The starting design was a 63-residue minibinder of two helices joined by a long loop, set against FlgN, a flagellar biosynthesis protein from Hafniaceae. All structures and binding outcomes here were computed, and none was measured.

Target sequence: MTTPAQKVNTLIQDIVSDRKIYIELIGQLEKQRAYIIARNADDLSTLNHELVENYQRLTESAQKRHDILQSLGVAGGRKGITDLFARLPEQHQPKINALWADLEQQARRCKEINERNGVMLNMQQDIVNNLINVAQPEAYLYQEG

Starting binder: MREFTEEERRLLRLYLAYLLDRRAANRAGKRAEEKGIDEGEILRSPDPEADERTIERIKEALR

The predicted pose of the binder on its target:
Amino acid sequence: MTTPAQKVNTLIQDIVSDRKIYIELIGQLEKQRAYIIARNADDLSTLNHELVENYQRLTESAQKRHDILQSLGVAGGRKGITDLFARLPEQHQPKINALWADLEQQARRCKEINERNGVMLNMQQDIVNNLINVAQPEAYLYQEG
Amino acid sequence: MREFTEEERRLLRLYLAYLLDRRAANRAGKRAEEKGIDEGEILRSPDPEADERTIERIKEALR
């Protein structure tokens, strides 16, 4: 019973909602960095549960978006978004394309912050391996090179 | 064989929490990529097998 126009409106609402989730993730990843610096493992563990929930929300939203696009006769990914938006009335295209571009920008920003946090913690990997190796001698544990 | 100090345990728990977060993101990204969803790449771990090995090492060390 859902019309093509209703499906497009749902898609746009989901893009706006996903943007909010990426903004929330960016804030959480900044907290993640702060907890790593402060060595606050308990708060980091609690934050991890919130991050997992938001990753799940993004995956569910992406699946819904994929399904909506396919029901509208386009591919389920970025190409489908581009093709669908090109079919919309020309007066709507600038705003809708800007909305999608902004979502992609927030996603890239999120990725960059996550990679920065990963680099910071990976620099500590030798410390972690040393701690384990000293406490549990090499005869027992295997390490891959 | 010695016991870890409390600070050493906090460091191991810190790294474990981060790696578990990366595992969850990687699993979500992999599922999205299997469905052709471009956003999955953003969530993938650069080396998920190394992450899993380190997770297991830390869990065993904290046992």
């Amino acid at each position: 019973m859902t019309t093509p126009a209703q499906k497009v409106n749902t898609l746009i609402q989901d893009i706006v909602s996903d943007r909010k989730i990426y903004i929330e993730l960016i804030g959480q990843l900044e907290k993640q960095r702060a907890y790593i610096i402060a060595r606050n493992a308990d708060d980091l563990s609690t934050l991890n549960h919130e991050l997992v929930e938001n990753y799940q929300r993004l995956t569910e939203s992406a699946q819904k978006r994929h399904d909506i696009l396919q029901s509208l006769g386009v591919a389920g990914g970025r190409k489908g978004i581009t093709d669908l938006f090109a079919r919309l009335p020309e007066q709507h295209q600038p705003k809708i394309n800007a909305l999608w571009a902004d979502l992609e920008q927030q996603a890239r920003r999120c990725k960059e912050i996550n990679e920065r946090n990963g680099v910071m913690l990976n620099m500590q990997q030798d410390i972690v391996n040393n701690l384990i190796n000293v406490a549990q001698p090499e005869a027992y544990l295997y390490q891959e090179g | 064989m010695r016991e870890f100090t409390e600070e050493e345990r906090r460091l191991l728990r810190l790294y474990l929490a981060y790696l578990l977060d990366r595992r969850a993101a990687n699993r979500a990204g992999k599922r999205a990529e299997e469905k052709g969803i471009d956003e999955g790449e953003i969530l993938r771990s650069p080396d998920p097998e190394a992450d899993e090995r380190t997770i297991e090492r830390i869990k065993e060390a904290l046992r």

The binder's first helix lay across the target's helices. Its Leu14 rested against target Ile36, Arg39, Ala41 and Leu44, its Tyr18 hydrogen-bonded to the backbone of target Gly118, and its Asp21 to target Gln32 and Tyr55. Binder Phe4, Leu12, Ile58 and Ala61 covered a hydrophobic patch around target Val128, Leu131 and Ile132, while the long loop formed salt bridges with target Arg65 and Lys111.

## Round 1: Y15F

For Y15F, the predicted direction of binding was downward. Binder Tyr15 had lain against target Leu121, Gln125 and Val128; phenylalanine made similar contacts, with Gln124 replacing Gln125. Binder Leu14 also lost touch with target Ile36 and Arg39. A wholly nonpolar ring may have been a poor neighbor for the glutamines.

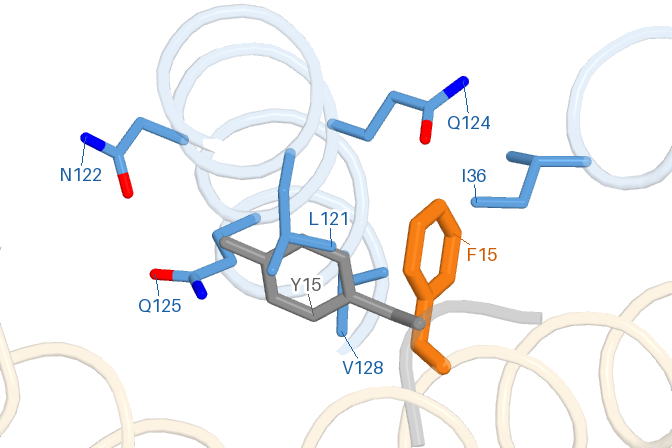
Y15F beside target Leu121, Gln124, Gln125 and Val128, with the old side chain gray, the new one orange and target residues blue. Throughout, dashed lines are the polar contacts of just the one model drawn; the text goes by what most predictions agree on, which may be fewer bonds.

## Round 2: Y15N

One would expect the Y15N variant, compared with the parent sequence, to bind the target more tightly. Asparagine kept only the contact with target Val128, and the backbone hydrogen bond to target Asn48 passed from binder Asp21 to Ala17. Together with round 1, this suggested that a small polar group suited the glutamine-lined site better than a ring. Y15N was carried forward.

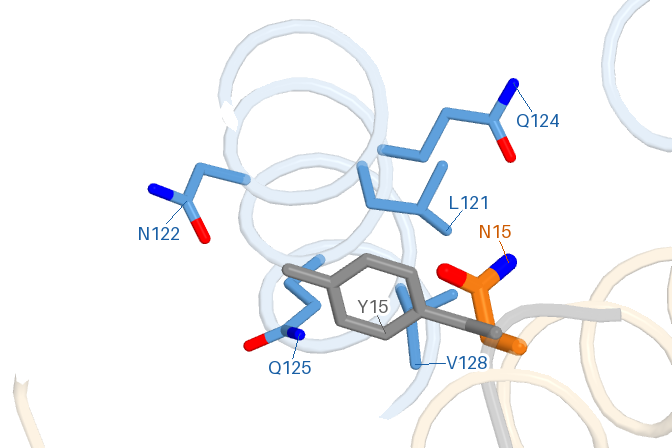
Y15N near target Leu121, Gln124, Gln125 and Val128.

## Round 3: L43M

According to the model, L43M likely diminished binding. Both side chains at this loop position leaned on target Tyr55, but with methionine, binder Asp21 no longer packed against that ring. Branched leucine may have supported the arrangement better than a flexible chain.

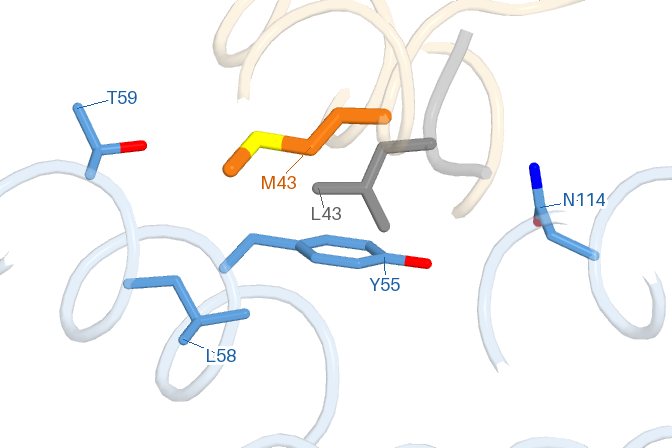
L43M among target Tyr55, Leu58, Thr59 and Asn114.

## Round 4: R10F

With R10F, predicted binding moved downward. Arginine and phenylalanine alike only grazed target Ala41, so the ring found little to bury itself against. Farther along the first helix, binder Asp21 lost its hydrogen bond and packing with target Tyr55, a possible indirect cause.

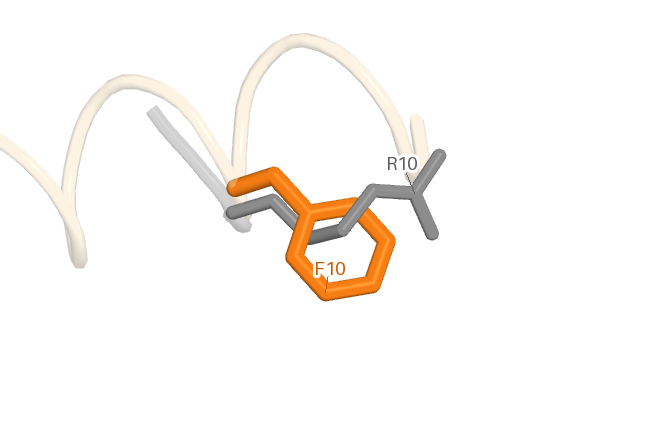
R10F, with no target residue near enough to be drawn.

## Round 5: D51E

The D51E variant would be expected to bind more weakly than the parent sequence. Either acid, in the second helix, merely brushed target Gln125, and small packing gains appeared elsewhere. The contacts did not explain the decline.

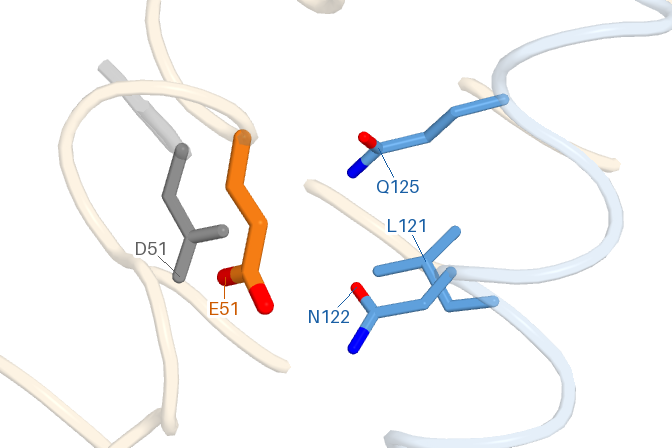
D51E near target Leu121, Asn122 and Gln125.

## Round 6: E34K+G36A

The model indicated that E34K+G36A likely reduced binding. Neither position, where the first helix gave way to the loop, touched the target consistently before or after. Binder Ile37 nevertheless came away from target Ala62, and binder Asp21 from target Leu51. Losing glycine's flexibility may have strained the turn, although the charge reversal could equally have been responsible.

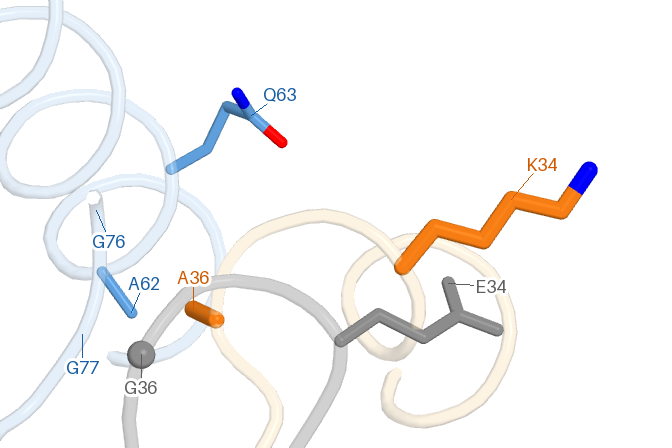
E34K+G36A near target Ala62, Gln63, Gly76 and Gly77.

## Round 7: I37V+T54L

For I37V+T54L, predicted binding showed essentially no change. In the loop, valine preserved isoleucine's contact with target Ala62. In the second helix, leucine packed against target Gln125, which threonine had scarcely reached. The edits may have been individually neutral or may have cancelled, and neither was kept.

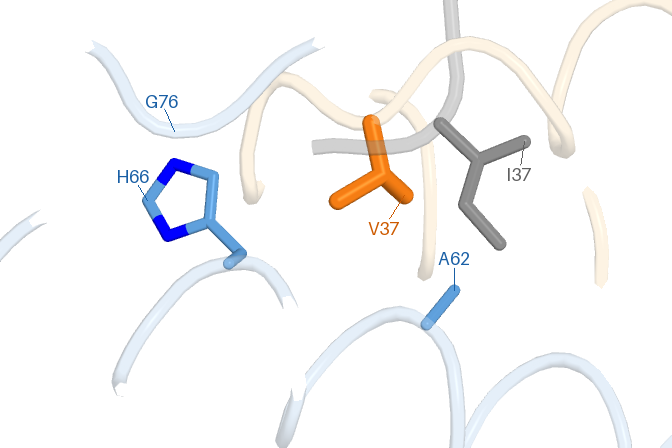
I37V near target Ala62, His66 and Gly76, with the old binder laid onto the new pose.

## Round 8: T54M

One would expect T54M to tighten binding relative to the parent sequence. Methionine settled against target Gln125, and binder Lys35 regained a backbone hydrogen bond with target His66. Both features had also appeared in round 7, so either methionine's long, flexible chain fitted better than leucine, or I37V had masked a benefit. T54M joined the parent sequence.

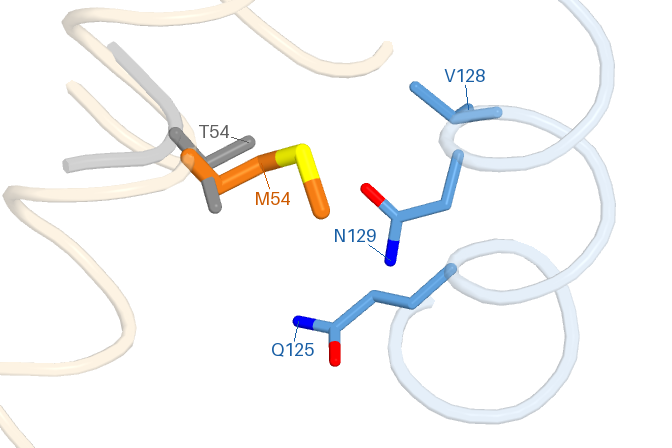
T54M beside target Gln125, Val128 and Asn129.

## Round 9: Y18F

From what the model said, Y18F likely had little effect on binding. Phenylalanine gave up the hydrogen bond to the backbone of target Gly118 but retained the packing against target Gln32, Ile36, Asn117, Gly118 and Leu121. The ring apparently mattered more than its hydroxyl. Tyr18 stayed in the binder.

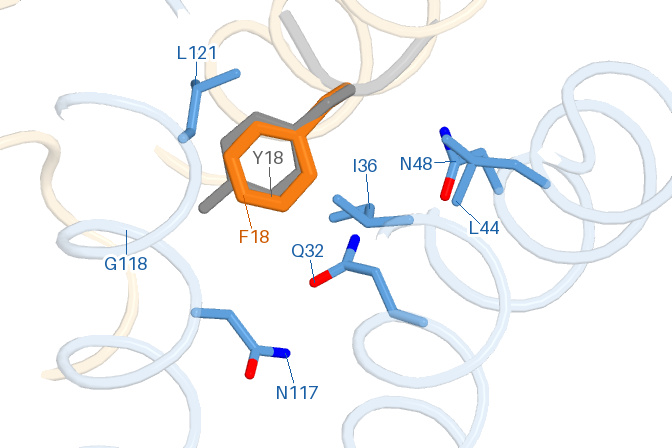
Y18F among target Gln32, Ile36, Asn117, Gly118 and Leu121.

## Round 10: L12H

With L12H, the predicted direction was sharply downward. Binder Leu12 had spanned target Leu131 and Ile132, whereas histidine reached only Ile132. The binder's N-terminus also loosened, its Arg2 leaving target Ala135 and its Phe4 leaving target Leu131. A polar ring probably fitted this hydrophobic patch poorly.

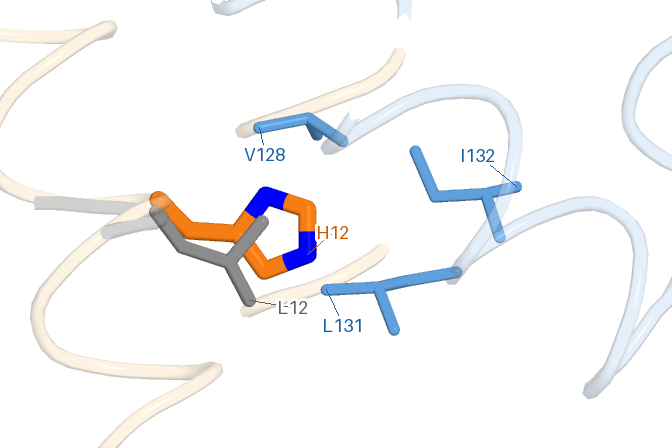
L12H facing target Val128, Leu131 and Ile132.

## Round 11: F4L+I42E

The F4L+I42E variant would be expected to hold the target more tightly than the parent sequence. Binder Leu4 kept phenylalanine's contacts with target Leu131 and Ala135 but not Gln136, and the backbone pairing of binder Arg2 shifted from target Ala135 to Val134. In the long loop, Ile42 had touched target Tyr22 and Lys111; glutamate lay against Ala107 and Lys111, where opposite charges might have helped, though no salt bridge was seen. Neither edit could be credited alone, and both were retained.

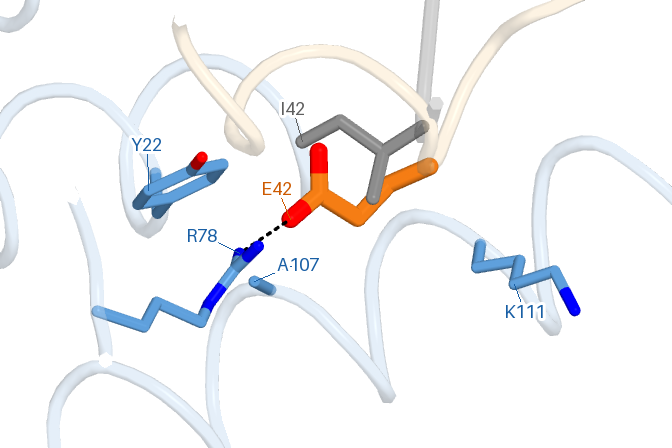
I42E among target Tyr22, Arg78, Ala107 and Lys111.

## Round 12: L11R

By the model's account, L11R likely weakened binding greatly. Leu11, in the first helix, had packed against target Arg39 and Leu131. The binder now adopted a different pose, with its Arg11 hydrogen-bonded to target Asn114, and lost the hydrogen bonds from its Arg2 to target Val134 and its Asn15 to target Gln124. A positive charge beside target Arg39, in a partly hydrophobic site, plausibly disfavored the original pose.

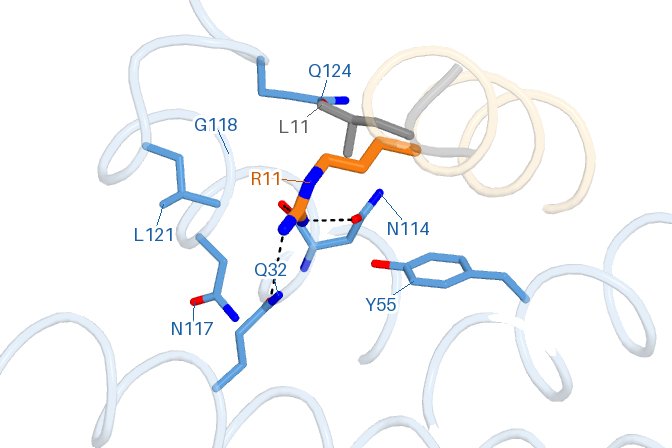
L11R with target Asn114, Asn117, Leu121 and Gln124, the old binder laid onto the new pose.

## Round 13: Y18F+E42K

For Y18F+E42K, predicted binding stayed about level. Binder Phe18 again kept its packing without the hydrogen bond. Binder Lys42 withdrew from target Ala107 and hardly met target Lys111, as like charges might, and binder Glu39 lost its salt bridge to target Arg65. Since Y18F alone had been neutral, a negative charge at position 42 seemed dispensable. Neither edit was adopted.

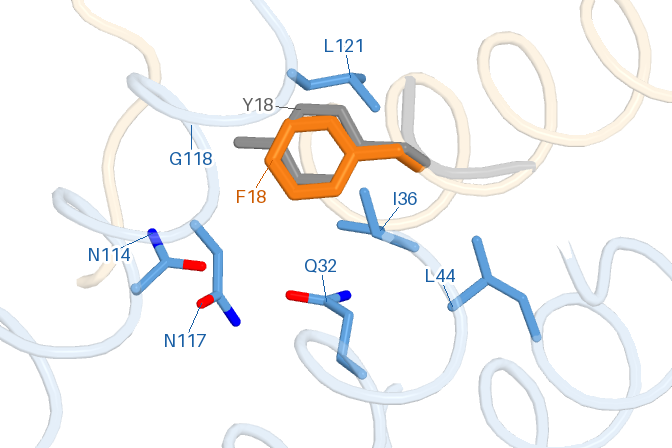
Y18F near target Gln32, Ile36, Asn117, Gly118 and Leu121.

## Round 14: L12Y

One would expect the L12Y variant to bind far more weakly than the parent sequence. Tyrosine traded leucine's contact with target Leu131 for Val128 and Ile132, while binder Arg2 and Leu4 let go of target Val134 and Leu131, respectively. As with histidine, a ring here appeared to dislodge the binder's N-terminus.

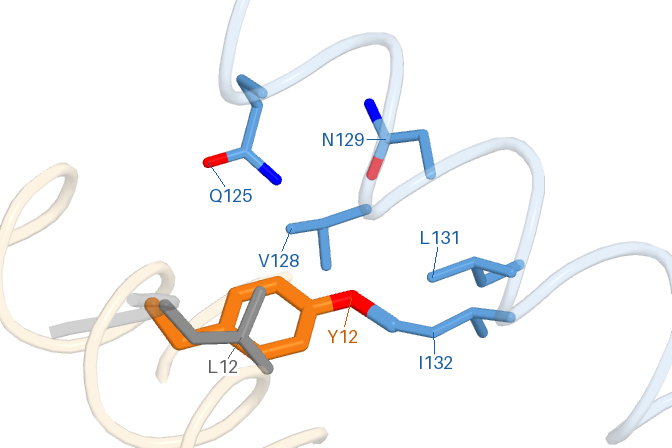
L12Y near target Val128, Leu131 and Ile132.

## Round 15: K35R+I37L

The model suggested that K35R+I37L likely enhanced binding. At the end of the first helix, arginine gave up lysine's hydrogen bond to target Gln63 and only skimmed that residue and target Thr59. Binder Leu37 met the same partners as isoleucine had, target Ala62, Gln63 and His66. The contacts did not account for the gain, and both edits went forward together.

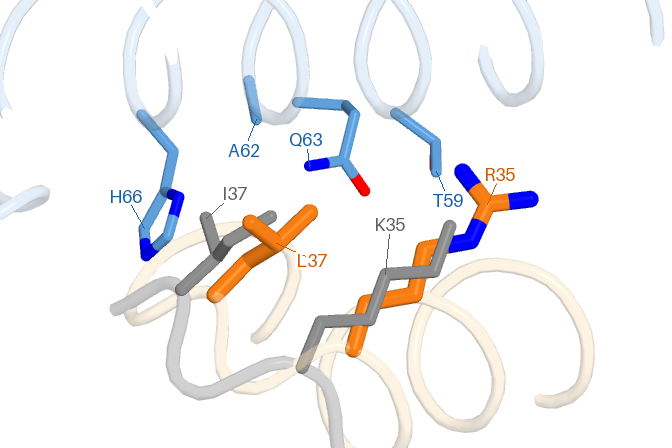
K35R+I37L beside target Thr59, Ala62, Gln63 and His66.

## Round 16: L14P

With L14P, predicted binding went downward. Proline still touched target Arg39 and Ala41 but could not reach Ile36 and Leu44 as leucine had. Lacking a backbone amide hydrogen, it may also have disturbed the first helix. The binder kept Leu14.

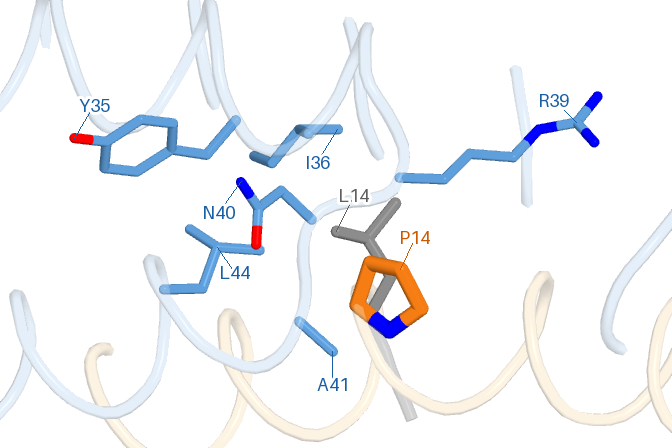
L14P near target Ile36, Arg39, Ala41 and Leu44.

## The resulting design

The best design carried F4L+Y15N+K35R+I37L+I42E+T54M. It was predicted to bind far better than the starting design, with a confidently modelled interface.

Final binder: MRELTEEERRLLRLNLAYLLDRRAANRAGKRAEERGLDEGEELRSPDPEADERMIERIKEALR

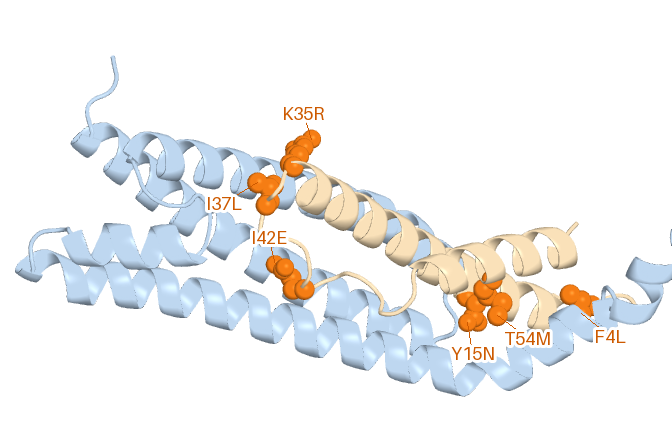
The final complex, with the target pale blue, the binder pale orange and the side chains that differ from the start as orange spheres.

The predictions favored aliphatic side chains on the target's hydrophobic surfaces: binder Leu11 by target Arg39, Leu12 on target Leu131, Leu14 against target Ile36 and Leu44, and Leu43 on target Tyr55. Binder position 18 accepted tyrosine or phenylalanine, position 15 did best with small, polar asparagine near target Gln124, and position 54 with methionine against target Gln125. Binder Asp21, hydrogen-bonded to target Gln32 and Tyr55, appeared central but was never edited. Leu4 with Glu42, and Arg35 with Leu37, were favored only as pairs.

The predictions weighed most heavily against rings at binder position 12 and arginine at 11. They also disfavored proline at 14, phenylalanine at 10 or 15, methionine at 43, glutamate at 51, and E34K+G36A at the turn into the loop.